Biochemist: How does a nanobody grip a mostly helical surface where greasy side chains lie among polar and charged ones? The target is a STAS domain-containing protein from Streptomyces.

Target sequence: MPDSVSRPTCIVEQYTSEGSWVVVVRGDLDMDTVPALREAMERAASALPVLILDVSEVSFADSTALNLLLRIHQTTTLRIAAAPAQMLRMLEVTGTDQVLNLYPSTEQACAATTR

Starting nanobody: QVQLQESGGGLVQAGGSLRLSCAASGNTEDLFIKGWYRQAPGKERELVASILLDSITDYADSVKGRFTISRDNAKNTVYLQMNSLKPEDTAVYYCAAGRIDLSAGSLFSPSSFSYWGQGTQVTVSS

A model of the two together, with the target as the first chain:
């Protein structure tokens, strides 16, 4: 199979679990990696009612990432799982932790029955 | 490609109320931060109120307790309810909208607002 030149991506895994689409990401969420992530999240949101973003191995996230999360939040049920301490701090200082649906783990995000 | 159109301004006596509206059109889906600024003659434009999505609000100290910002997602419209108006509230009121920009030092920095309306006059007589 041909290996085409791929753009930068943070996505390491995608799978479905009981009506939820799980996207697992690692490393940097920024202007270089967000375009591919946005496309994957938009596809997932059109396919299933719940989208789970596992951010447990994210090392960096900026305004580009946060604007993406808010955009997806407005269009589907988005659950953010396992946010590292630095990401939680960014969400807290912006107040967006009051808007986004945060879960301590992907397992808990998958098991949730509400938001 | 975003247009903001204010309405609801006018002349009112001190102690009165007005409700400003700002209707947004065009490609508005990523404009998570909305706000109202005002500019009195000879003064710099100042923040009055701002809102993130439909819940996180901020107000200038001079209007706290008297003004309320809110929005209606179905109409793509943001409102400023102004109660207990004072002559010093006389100004042109501008609607503004933008995306989140963390590099600006604060969420509701003026630099976060990429789009501005043309303004609506509010005149409060004593």

Structural biologist: It has to cover the greasy parts while leaving polar groups a partner or water. All structures and outcomes here are computed, with no laboratory measurement. Numbering runs sequentially along each chain, and every change is made to the binder's running best.

Biochemist: What does E29I/L52K do?

Structural biologist: The modelled interaction gets weaker, and no reliable pose emerges. E29 in CDR1 had a salt bridge to target R71, while L52 in CDR2 grazed target T94 and T96. Losing a charge pair or partly burying a lysine could each be responsible.

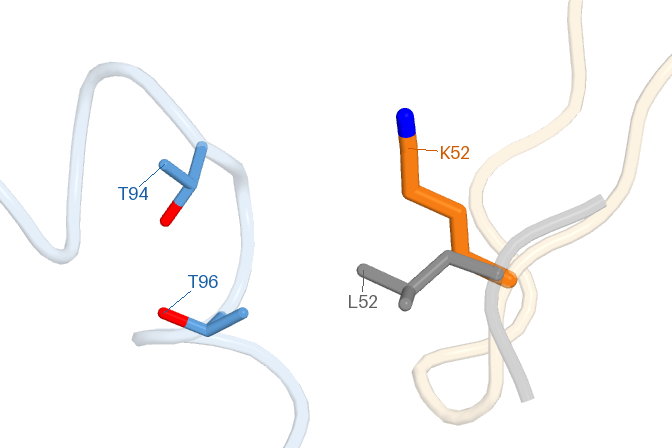
L52K overlaid on the earlier pose near target T94 and T96, with the old side chain gray, the new one orange and target residues blue. Only one of the repeated predictions is pictured each time, with dashes for its possible hydrogen bonds; the text goes by what most predictions agree on, which may be fewer bonds.

Biochemist: And R99Q, in CDR3?

Structural biologist: It is expected to help, and becomes the running best. Both side chains rest against target N67, so the contacts don't explain the gain. Shedding positive charge may suit a site containing target R71.

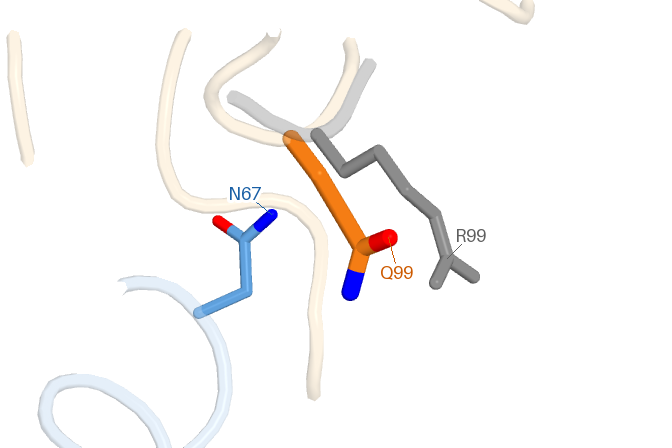
R99Q beside target N67.

Biochemist: How does F32N/L102Q fare?

Structural biologist: The modelled interaction gets much weaker, with no dependable pose. F32 in CDR1 lay against target N67, L70, R71 and Q74. L102 in CDR3 contacted target D62, S63 and M90, with a backbone hydrogen bond to S63. Amides probably replace that nonpolar surface poorly, though the blame can't be divided.

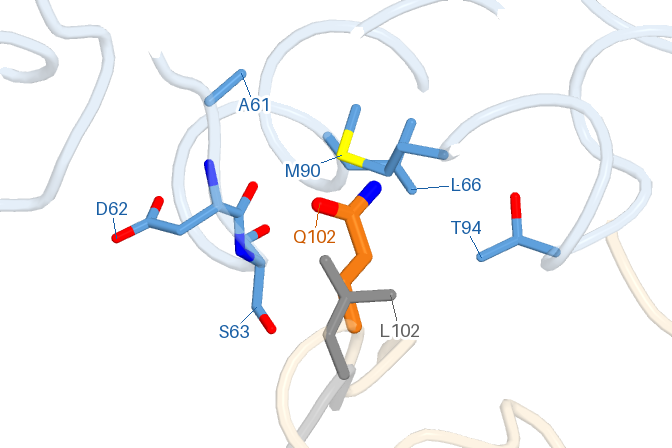
L102Q overlaid on the earlier pose, near target D62, S63 and M90.

Biochemist: What about L52T/I56M, both in CDR2?

Structural biologist: That pair is expected to hurt badly, and the binder's placement becomes uncertain. L52 brushed target T94, T96 and V99, and I56 leaned on target Q98. A shorter threonine or a more flexible methionine might fit this edge less well.

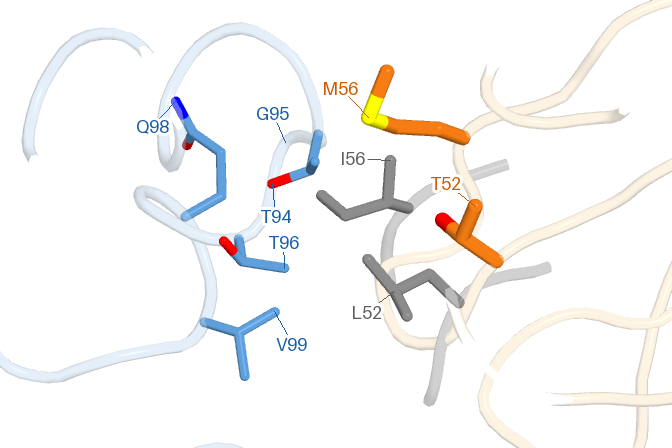
L52T/I56M with target T94, G95, T96, Q98 and V99.

Biochemist: Suppose the change is D30N, in CDR1?

Structural biologist: The modelled interaction weakens. The salt bridge to target R71 becomes a hydrogen bond. Asparagine has much the same shape without the charge, so it presumably holds the arginine less firmly.

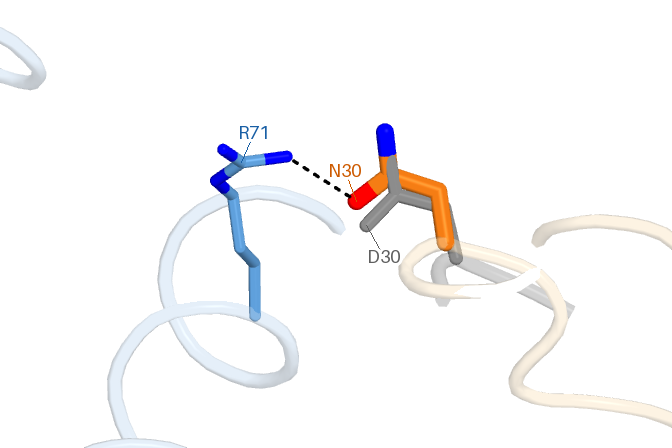
D30N beside target R71.

Biochemist: What happens with I100N, in CDR3?

Structural biologist: It is expected to hurt greatly, leaving no trustworthy pose. I100 nestled against target L66 and L70, and its backbone hydrogen-bonded to target N67. An amide likely gives up water there without finding a partner among the leucines.

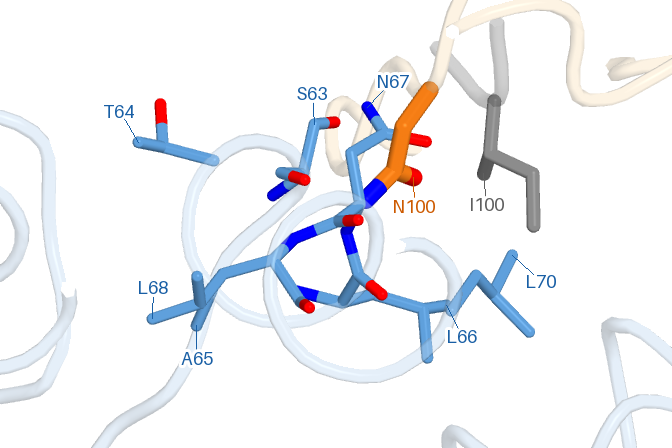
I100N overlaid on the earlier pose, near target L66, N67 and L70.

Biochemist: And I100R?

Structural biologist: Again the modelled interaction is far weaker and the pose unresolved. Arginine would bring bulk and charge to the same target leucines. Together, these rounds suggest that the position needs a nonpolar side chain.

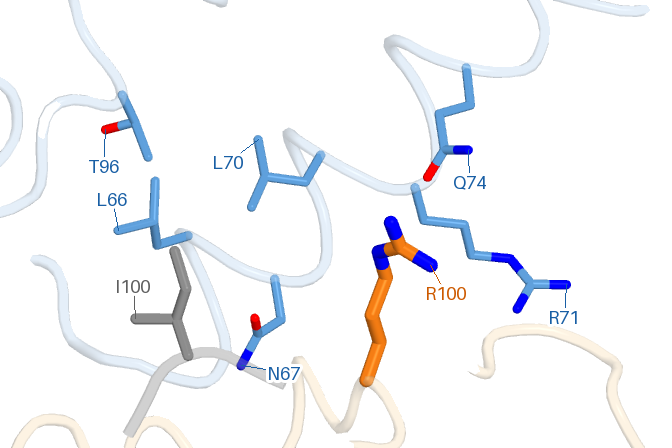
I100R overlaid on the earlier pose, near target L66, L70 and R71.

Biochemist: What comes of S55K/I56L, in CDR2?

Structural biologist: The modelled interaction gets stronger, so both changes carry forward. S55 skimmed target V99, and K55 lightly reaches Q98 as well. Residue 56 shifts from target Q98 to G95. Leucine may settle well over a glycine, which leaves the backbone accessible, but neither change is isolated.

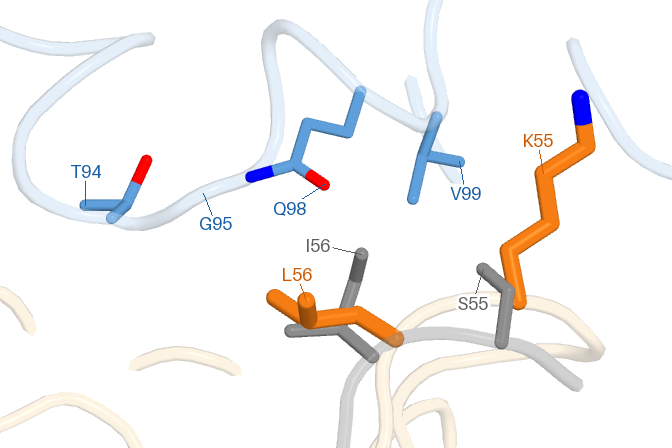
S55K/I56L with target T94, G95, Q98 and V99.

Biochemist: How about K34M/L107T?

Structural biologist: This is expected to help, giving a new running best. In CDR3, T107 keeps leucine's contact with target T94 and adds a hydrogen bond to its backbone. Residue 34 in CDR1 has no consistent target contact before or after. The new bond is a plausible cause, though methionine could contribute indirectly.

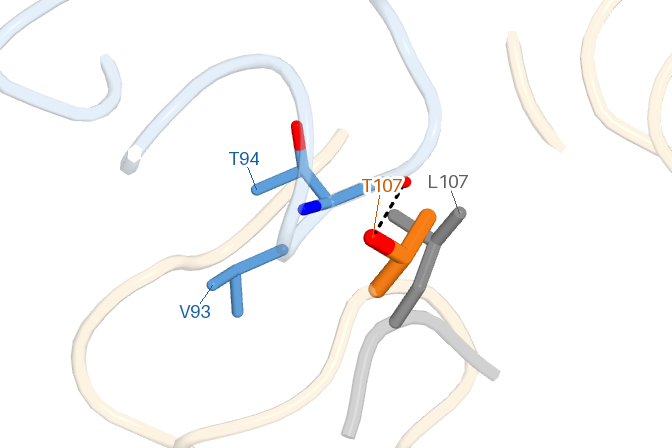
L107T beside target V93 and T94.

Biochemist: And S112N/S114A, further along CDR3?

Structural biologist: The modelled interaction strengthens, and both are kept. Neither position steadily touches the target in either form, and binder I100 loses its contact with target L70. The contacts leave this gain unexplained.

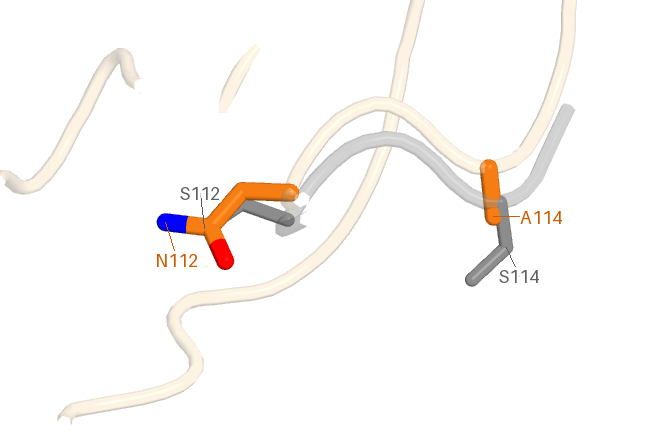
S112N/S114A, with no target residue close enough to draw.

Biochemist: What does D30Y do?

Structural biologist: The predicted interaction is about the same, so D30 stays. Tyrosine gives up the salt bridge but lies against target R71 and N67. Its broad ring may compensate for the lost charge in a way asparagine could not.

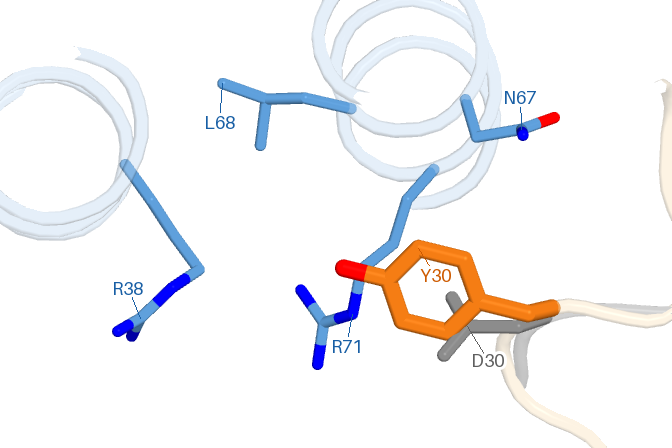
D30Y with target R38, N67, L68 and R71.

Biochemist: What about E29S/I100P?

Structural biologist: A large drop in the modelled interaction follows. E29 rested on target R71, whereas serine only grazes R71 and Q74. Proline keeps the backbone bond to target N67 but trades L66 for L70. Binder F32, D101 and L102 gain contacts with target Q74, S63 and T94, respectively. Proline may distort the loop despite those additions, though E29S could also cost something.

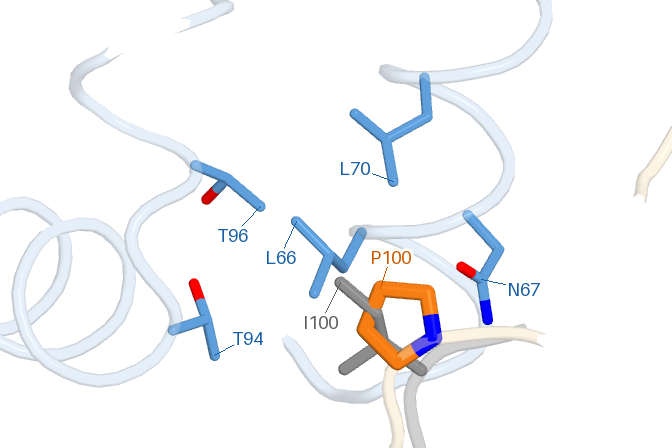
I100P with target L66, N67, L70, T94 and T96.

Biochemist: And F32W/L53P?

Structural biologist: They are expected to hurt severely, and no convincing pose remains. F32 sat against target N67, L70 and R71, and L53 in CDR2 against target Q74 and V99. Tryptophan could crowd the helix, or proline could bend CDR2 while removing leucine's reach.

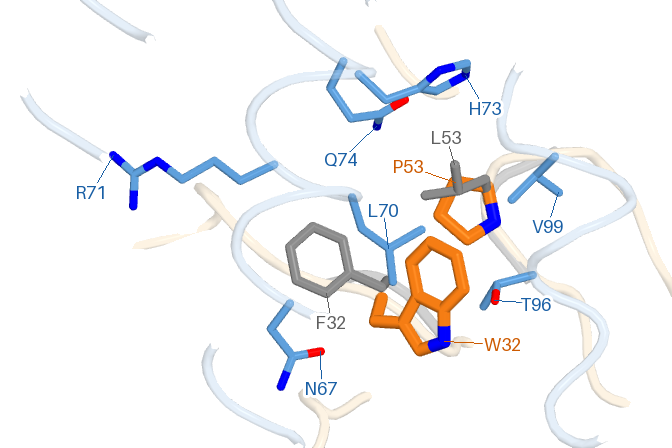
F32W/L53P overlaid on the earlier pose, near target L70, R71, Q74 and V99.

Biochemist: How does I100L compare?

Structural biologist: It leaves the modelled interaction essentially unchanged, so I100 remains. Leucine preserves the contact with target L66 and the backbone bond to N67, and adds L70 and T94. Either aliphatic shape seems to serve, and the extra contacts bring no predicted benefit.

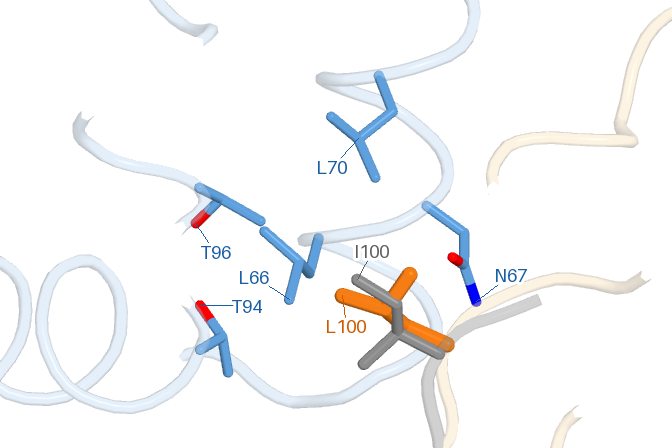
I100L with target L66, N67, L70, T94 and T96.

Biochemist: What is the effect of K55L?

Structural biologist: The modelled interaction gets much weaker. Both residues touch target V99, leucine removes a positive charge near target R115, and binder I100 and T107 gain packing. All that looks favorable, so the contacts don't account for the loss. A polar tip may simply suit this position better.

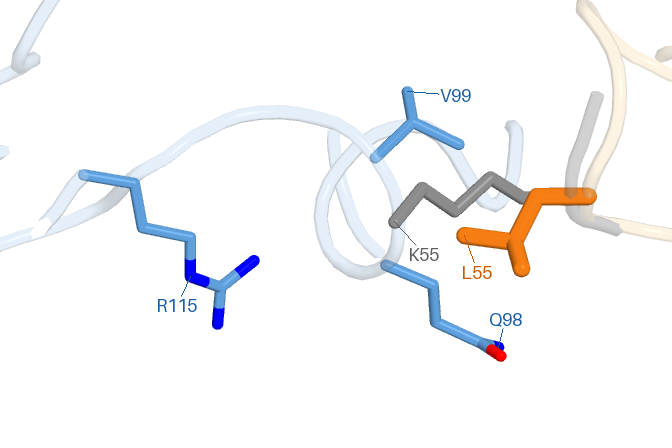
K55L with target Q98, V99 and R115.

Biochemist: And F32A/D101N?

Structural biologist: No real difference is predicted, and the running best stands. Alanine only brushes target N67 and L70, while residue 101 in CDR3 grazes target S63 either way. Binder L53 gains target L70 and H73, and binder E29 gains a backbone hydrogen bond with target Q74. These neighbors may make up for the missing ring.

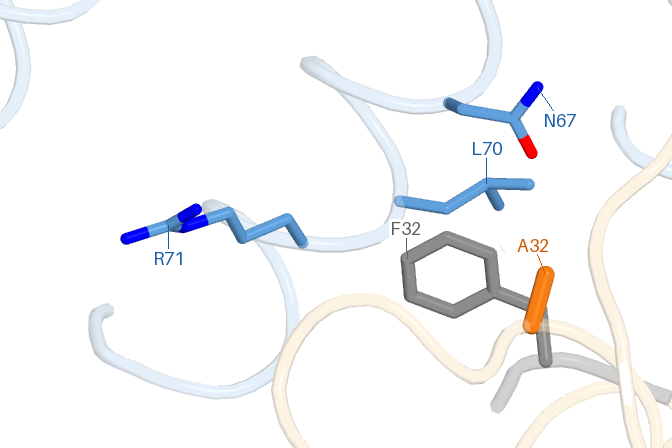
F32A with target N67, L70 and R71.

Biochemist: What about E29D?

Structural biologist: The modelled interaction holds level, so E29 stays. Aspartate forms a salt bridge with target R71, where glutamate now only packs. Binder D30 already pairs with that arginine, so another acid may add little.

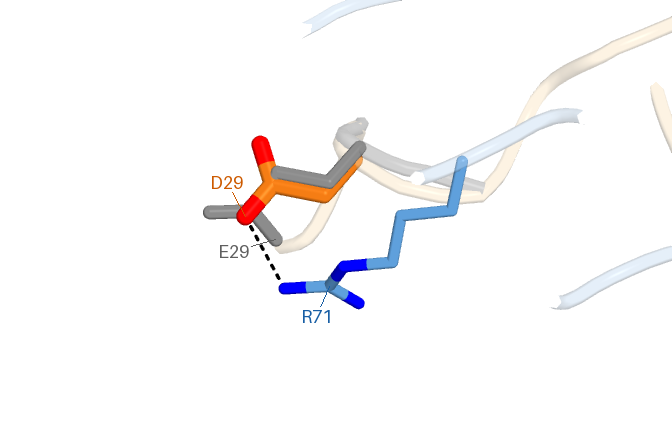
E29D beside target R71.

Biochemist: And L56R/L102V?

Structural biologist: That combination is expected to hurt a great deal, with no credible pose. L56 covered target G95, and L102 spanned target D62, S63 and M90. Arginine may be awkward against the loop, or valine too short for its patch.

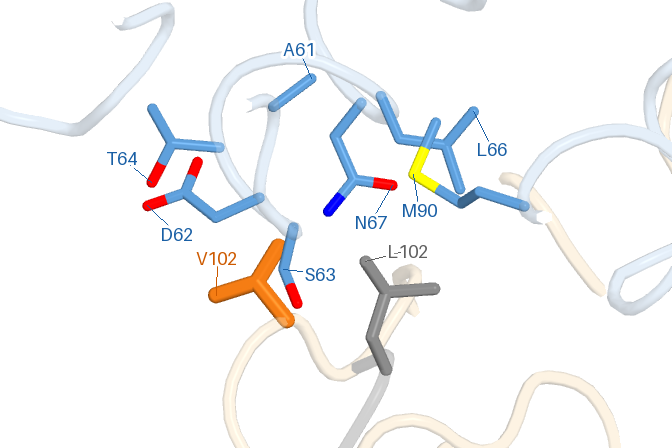
L102V overlaid on the earlier pose, near target D62, S63 and M90.

Biochemist: Which design comes out best overall?

Structural biologist: The one carrying K34M/S55K/I56L/R99Q/L107T/S112N/S114A. Its interface is confidently modelled, and its predicted interaction is far stronger than at the start.

Final nanobody: QVQLQESGGGLVQAGGSLRLSCAASGNTEDLFIMGWYRQAPGKERELVASILLDKLTDYADSVKGRFTISRDNAKNTVYLQMNSLKPEDTAVYYCAAGQIDLSAGSTFSPSNFAYWGQGTQVTVSS

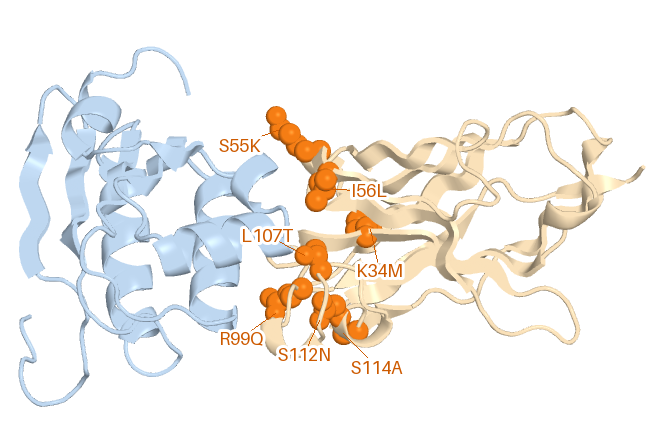
The final complex, with the target pale blue, the binder pale orange and side chains that differ from the start as orange spheres.

Biochemist: So what does this target want from a binder?

Structural biologist: The predictions favor isoleucine or leucine at binder 100, against target L66, with a backbone bond to N67 and glutamine beside it at 99. Target R71 suits aspartate or tyrosine at binder 30, and either acid at 29. Binder 55 does far better with lysine than leucine.

With less certainty, since these changes came in pairs, they favor leucine at binder 102 against target M90, leucines at 52, 53 and 56 along the target's stretch around G95 and V99, and threonine at 107 bonding to the backbone of target T94. Binder F32 covers the helix, although alanine is tolerated alongside D101N.

The predictions argue against polar or charged side chains at binder 100 and asparagine at 30, and tentatively against proline at 53 or 100. They give no reason to add contacts for their own sake.